The target is a protein from Anaerobacillus that contains a sporulation initiation phosphotransferase B C-terminal domain. Its binding site is mostly helical, with exposed leucines lying among polar and charged side chains, and a few loop residues complete the surface. The binder is a 73-residue helical minibinder. All complexes described here are computational models, and the outcomes drawn from them are predicted rather than measured.

Target sequence: MKEDWNILQILRHSRHDWLNFVQLIKGNLALKKYDRIEEIIQEIVNQTQQESKLSNLHIPQLASELLVFNWEKNNLFQLEFEVLGPTKNLEAFEETLLHWFLDLANLLNTSCQQFAENHLLITIEVFDEDSLRINFDFHGFLLEVNTIKKFVENESSRNEQMELVEFYINNEEFYLVLKLM

Starting binder sequence: PSELELIKMALFRILKRNGFEPEDLKDPGGLQAVAQEIVQELFDDDLSDEEFEEDIEYVVDVIKRNYDKIFNQ

Folding the sequences together gives this model.
Amino acid sequence: MKEDWNILQILRHSRHDWLNFVQLIKGNLALKKYDRIEEIIQEIVNQTQQESKLSNLHIPQLASELLVFNWEKNNLFQLEFEVLGPTKNLEAFEETLLHWFLDLANLLNTSCQQFAENHLLITIEVFDEDSLRINFDFHGFLLEVNTIKKFVENESSRNEQMELVEFYINNEEFYLVLKLM
Amino acid sequence: PSELELIKMALFRILKRNGFEPEDLKDPGGLQAVAQEIVQELFDDDLSDEEFEEDIEYVVDVIKRNYDKIFNQ
């Protein structure tokens, strides 16, 4: 965790995000781009639903890191997340997921080209009662890939709780699927 | 890169992302929306509400003053 967030900082960033959505809607309304307004509203609904699903997984430290990530200065990529499947209690997996996310995010920040459009999608897929998959899907530009490759190989072999299902990386994309049981 | 160059780079990304054309920035609402997004992307380092508004006004002014330079090359 890079910083301790107080409630007033969180509310300020949230307020600025809402003001931006409102201004985008007002701008498109003034330009009579009604289809774009419909898309913006649907994006807000979808984002809100994903935040609710994430908050219901009983992984508050990871959820907090994901929710505030795009507000943090010095990250070289944008983060998006989605939660698929039924609501389950993932408390047993939180420590593992959190350390993977924090370490991987740090490696991406040292590997991304500054000022490029770098984007990471994290998908938490809840399948049955005792298993989940976490997907990391990066698109952008990576100046260095070998450090990430070594990290994935080393860390996936050290944890009995997880299995490396798929891994691919090059200078423009990175895709990783981990199964936890 | 200079501050103007950073603003220009962000501006083109944001226009593409939001489906805006350069002429849409002649409307105050469109310009304000784009400027706010630029401030959040480039300048939002724990800004107060007052600082946030000041930076938005600054970016709006930069875009207006440099419109031809940015779009007409």

Each variant makes one change to the parent sequence, meaning the best design up to that point, and is compared with it.

## Phe20Val

Phe20, in a binder loop, rests against Asn28 and Leu31 of the target. With valine in its place, predicted affinity decreases, and the parent sequence is kept. The variant cannot be placed reliably on the target, but a plausible explanation is that valine is too short to cover the surface reached by the aromatic ring.

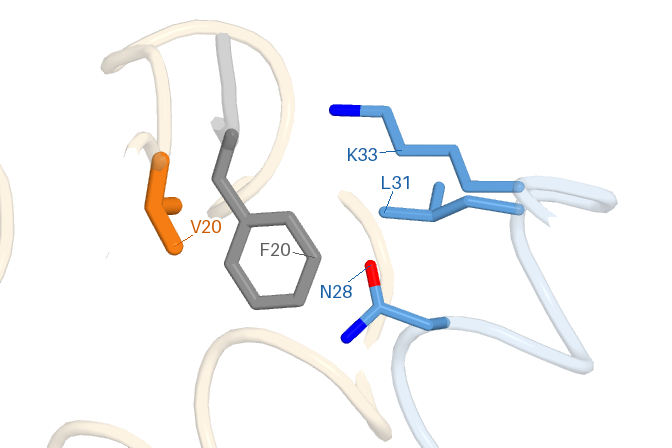
Phe20Val, with the old side chain in gray, the new one in orange and target residues Asn28, Leu31 and Lys33 in blue. Each close-up shows one of several predicted models, with close polar atoms joined by dashes; a bond that most other predictions lack is treated as absent in the text.

## Asp49Tyr

Asp49, in the binder's fourth helix, forms a salt bridge with target Arg15 and a hydrogen bond with target His16. The tyrosine variant comes out behind in the prediction and is set aside. Its binding geometry is uncertain. Tyrosine lacks the charge that complements arginine, and its bulk may also be difficult to accommodate.

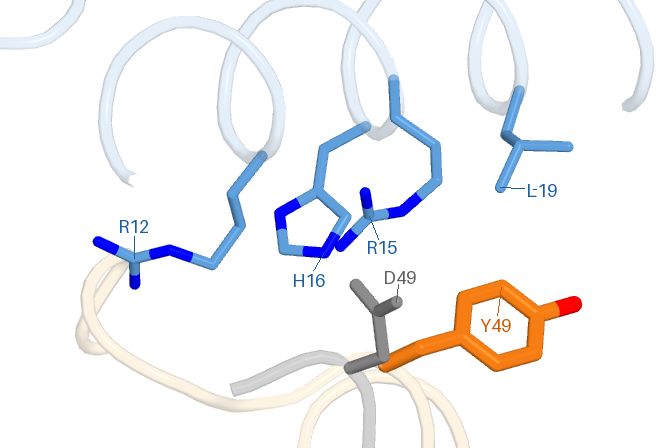
Asp49Tyr beside target residues Arg12, Arg15, His16 and Leu19.

## Gly29Leu

Gly29, in the binder's third helix, only grazes target Gln23 and Gly27. The predicted effect of leucine is positive, and this variant becomes the parent sequence. Leu29 lies against target Ala30, while binder Gln40 gains contact with target His16 and binder Gly19 loses its backbone hydrogen bond to target Lys33. Leucine probably helps by burying more nonpolar surface, and it also favors a helix more than glycine does.

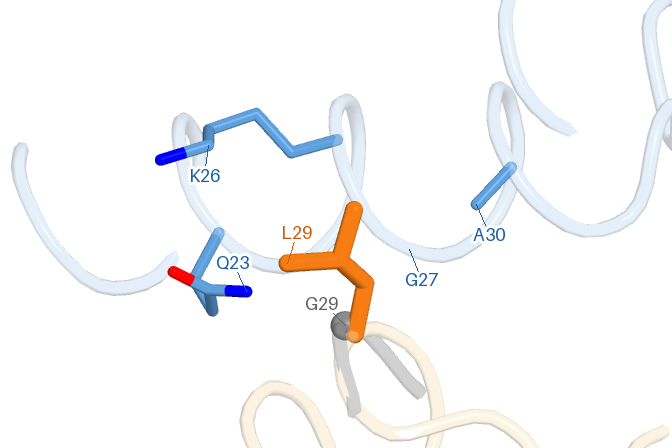
Gly29Leu with target residues Gln23, Lys26, Gly27 and Ala30.

## Asp24Lys

In the binder's second helix, Asp24 touches target Leu31 and makes a salt bridge with target Lys33. Changing it to lysine gives a variant that scores far below the parent sequence, so aspartate stays. No dependable complex emerges. The likely cause is charge reversal, which replaces an attractive pair with two lysines that repel each other.

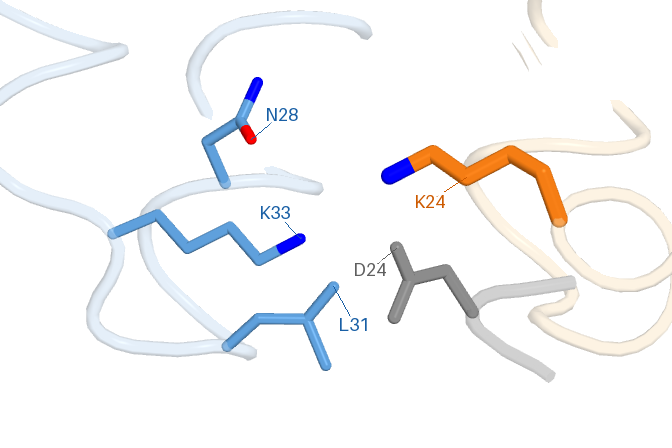
Asp24Lys near target residues Asn28, Leu31 and Lys33.

## Arg17Met

Arg17, in the binder's first helix, makes only marginal contact with target Arg36. Predicted affinity decreases with methionine, and the change is dropped. Met17 is just as peripheral. Elsewhere, binder Gly19 regains its backbone hydrogen bond to target Lys33, and binder Asp46 loses a hydrogen bond to target Gln9. These contacts do not clearly explain the result.

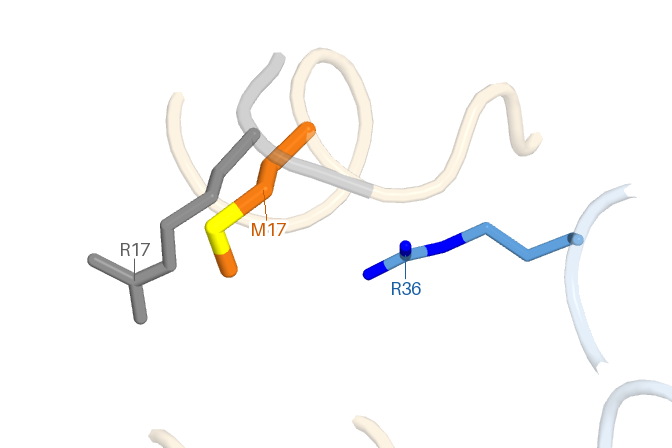
Arg17Met and target residue Arg36.

## Gln36Arg

From the binder's third helix, Gln36 hydrogen-bonds to the backbone of target Leu19 and sits against target Asn20 and Gln23. Arginine here has a negative predicted effect and is not retained. The model leaves the binder's placement unresolved. A longer, charged side chain may fit poorly where a neutral amide approaches the target backbone so closely.

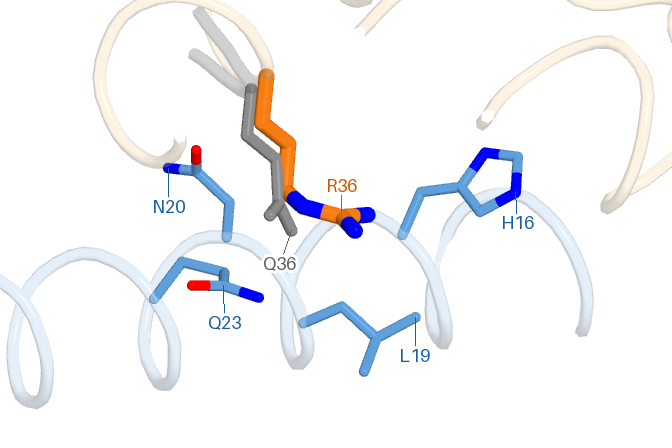
Gln36Arg among target residues His16, Leu19, Asn20 and Gln23.

## Phe52Met

Phe52, in the binder's fourth helix, leans on target His16. The methionine variant scores below the parent sequence, which stands. Met52 still reaches His16, but binder Leu29 loses contact with target Ala30, and binder Gln36 loses its interactions with target Leu19 and Gln23. The rigid ring may seat the binder better than a flexible chain, with consequences across the interface.

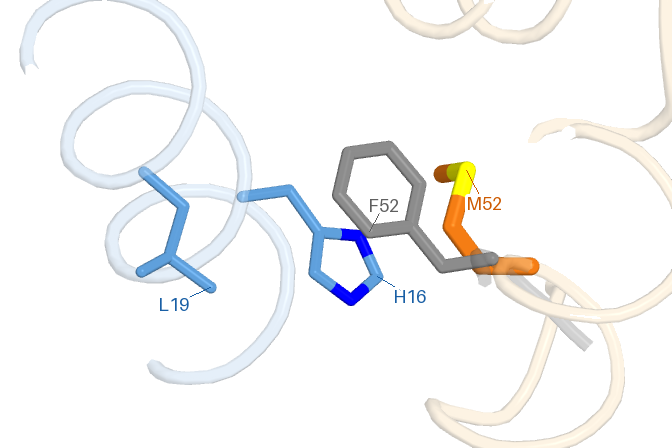
Phe52Met next to target residues His16 and Leu19.

## Ala33Phe

Ala33, in the binder's third helix, lies against target Gln23 and Leu24. With phenylalanine, the design comes out far behind in the prediction, and alanine is kept. There is no trustworthy bound structure to inspect, but a large ring in space suited to a methyl group would probably force the helices apart.

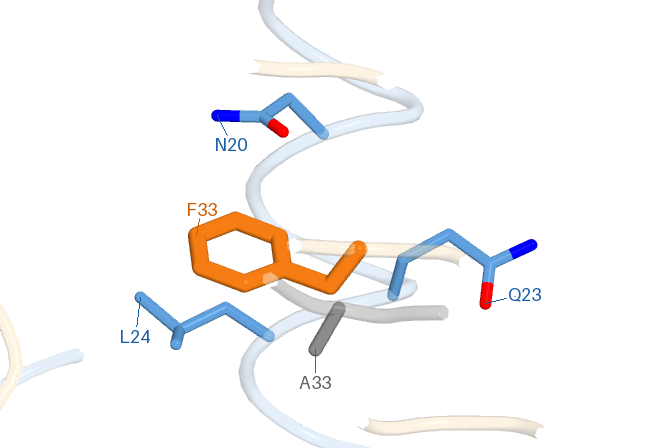
Ala33Phe with target residues Asn20, Gln23 and Leu24.

## Ala33Leu

This variant places leucine at the same binder position, where alanine meets target Gln23 and Leu24. Predicted affinity decreases sharply, leaving the parent sequence unchanged. Again the model finds no convincing arrangement. Leucine is smaller and more flexible than phenylalanine, which suggests that the difficulty is added volume, whether aromatic or aliphatic.

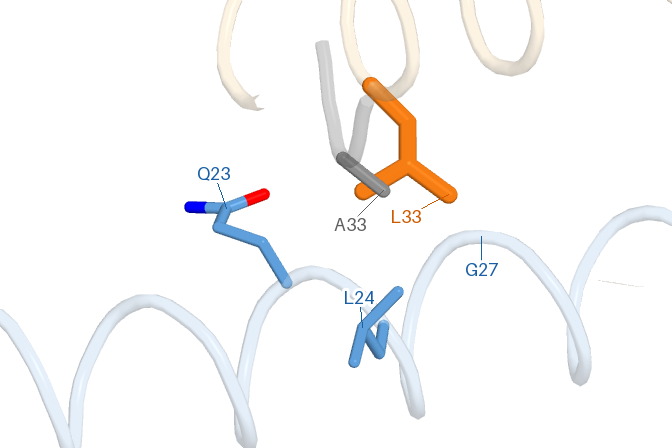
Ala33Leu with target residues Gln23, Leu24 and Gly27.

## Gly19Gln

Gly19, in the loop after the binder's first helix, only brushes target Lys33. The glutamine variant comes out ahead in the prediction and becomes the parent sequence, carrying Leu29 with it. Gln19 forms a backbone hydrogen bond to Lys33, while binder Gln40 loses its packing against target His16. Glycine makes the same bond in some models, so glutamine may help indirectly by restricting the loop to a suitable shape.

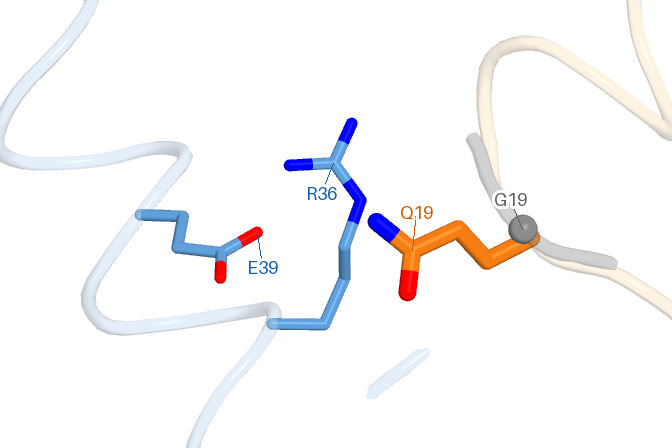
Gly19Gln near target residues Arg36 and Glu39.

## Asp45Thr

The binder's loop residue Asp45 engages the target through a salt bridge with Lys2, a backbone hydrogen bond to His13 and packing against Lys73. The threonine variant scores about level with the parent sequence and is not adopted. Thr45 keeps only the Lys73 contact, while binder Arg13 gains a salt bridge with target Glu117. Either that gain offsets the losses, or the original polar contacts contribute little.

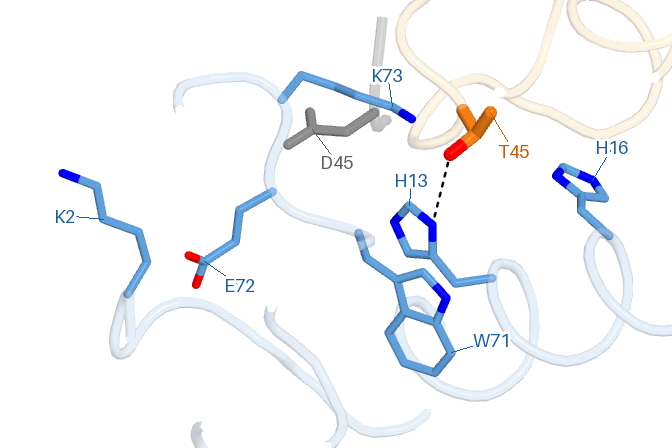
Asp45Thr with target residues Lys2, His13, His16, Trp71, Glu72 and Lys73.

## Asp27Phe

Asp27, in the loop before the binder's third helix, touches target Leu31. The predicted effect of phenylalanine is negative, so aspartate remains. Phe27 also meets Leu31, but binder Leu29 loses its interactions with target Gln23 and Ala30, and binder Gln32 no longer rests on Gln23. New contacts appear from binder Gln36, Phe43 and Asp45 to target His16, Lys73 and His13, respectively. Although a ring suits leucine chemically, accommodating it may shift the third helix unfavorably.

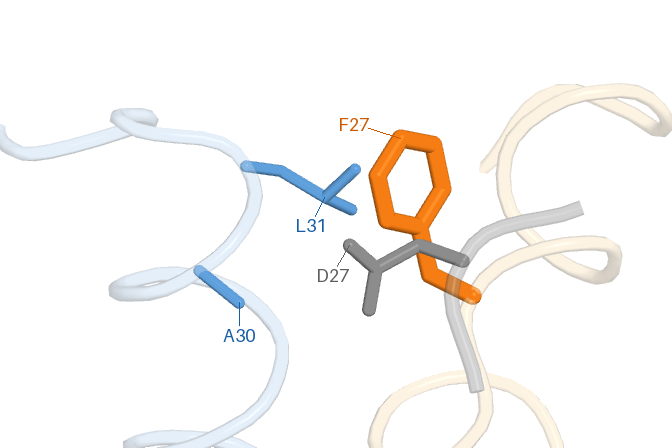
Asp27Phe beside target residues Ala30 and Leu31.

## Asp45Asn

Asparagine preserves the shape but removes the charge of binder Asp45, which contacts target Lys2, His13 and Lys73. Predicted affinity is essentially unchanged, and the parent sequence is kept. Asn45 touches only Lys73. Binder Asp44 gains a hydrogen bond to target His16 and binder Asp46 settles against target Gln9, while binder Leu29 loses a backbone hydrogen bond to target Gln23. Together with the threonine result, this suggests that the charge at position 45 is dispensable.

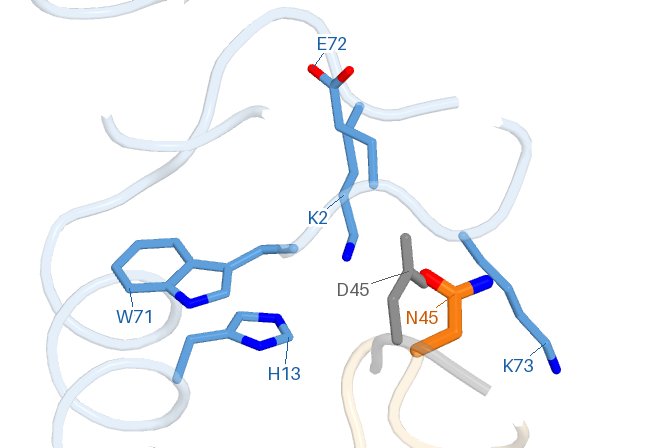
Asp45Asn with target residues Lys2, His13, Trp71, Glu72 and Lys73.

## Ala33Ile

Isoleucine replaces binder Ala33, whose methyl group faces target Gln23 and Leu24. The variant scores far below the parent sequence and is discarded. As with phenylalanine and leucine, no well-defined complex results. All three are hydrophobic but differ in shape, so lack of room is the simplest shared explanation.

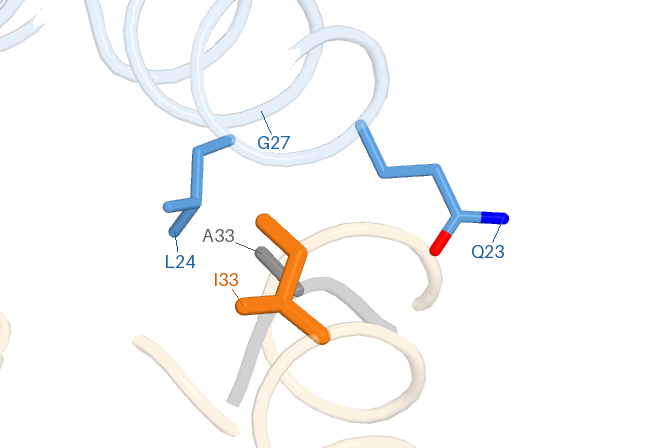
Ala33Ile with target residues Gln23, Leu24 and Gly27.

## Gly30Val

Gly30, in the binder's third helix, scarcely reaches target Gly27 and Leu31. With valine, predicted affinity increases, and the change is carried forward. Val30 fits against both residues, probably filling the hollow left by the target glycine's lack of a side chain. Binder Asn18 now touches target Leu24, and hydrogen bonds involving backbone atoms link binder Ala33 to target Asn20 and binder Gln36 to target His16. In exchange, binder Asp27 releases target Leu31, and binder Leu29 loses its interactions with target Gln23 and Ala30.

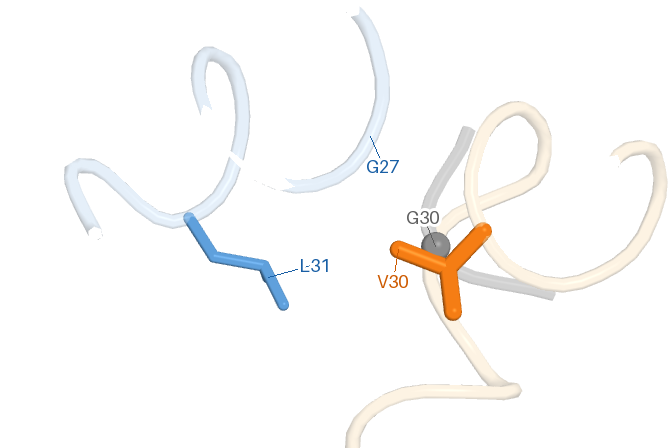
Gly30Val next to target residues Gly27 and Leu31.

## What the target asks of a binder

The best design combines Gly19Gln, Gly29Leu and Gly30Val, and it comes out far ahead of the starting sequence in the prediction.

Final binder sequence: PSELELIKMALFRILKRNQFEPEDLKDPLVLQAVAQEIVQELFDDDLSDEEFEEDIEYVVDVIKRNYDKIFNQ

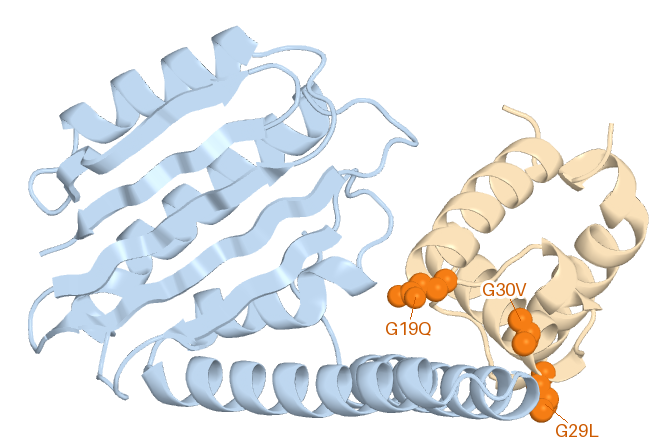
The final complex, with the target in pale blue, the binder in pale orange and the side chains that differ from the start as orange spheres.

The predictions favor a third helix whose side chains match the space available along the target surface from Asn20 to Leu31. Aliphatic residues suit binder positions 29 and 30, where leucine ends up against target Lys26 and valine covers target Gly27 and Leu31. Position 33 is best left as alanine, and position 36 prefers neutral glutamine to arginine.

Around this helix, the models favor aromatic rings at binder position 20, against target Leu24, Asn28 and Leu31, and at position 52, against target His16. They also favor acidic side chains at binder positions 24 and 49, paired with target Lys33 and Arg15, and glutamine over glycine in the loop at position 19. Position 45 tolerates small neutral polar residues despite its modelled contacts.

The largest predicted penalties come from bulk at binder position 33 and a positive charge at position 24. The predictions also argue against shrinking Phe20 or Phe52, placing aromatic rings at positions 27 or 49, and exchanging Arg17 for methionine. Added nonpolar volume appears useful where the target leaves room for it, provided that the close approach of the helices and the salt bridges to target Lys33 and Arg15 are preserved.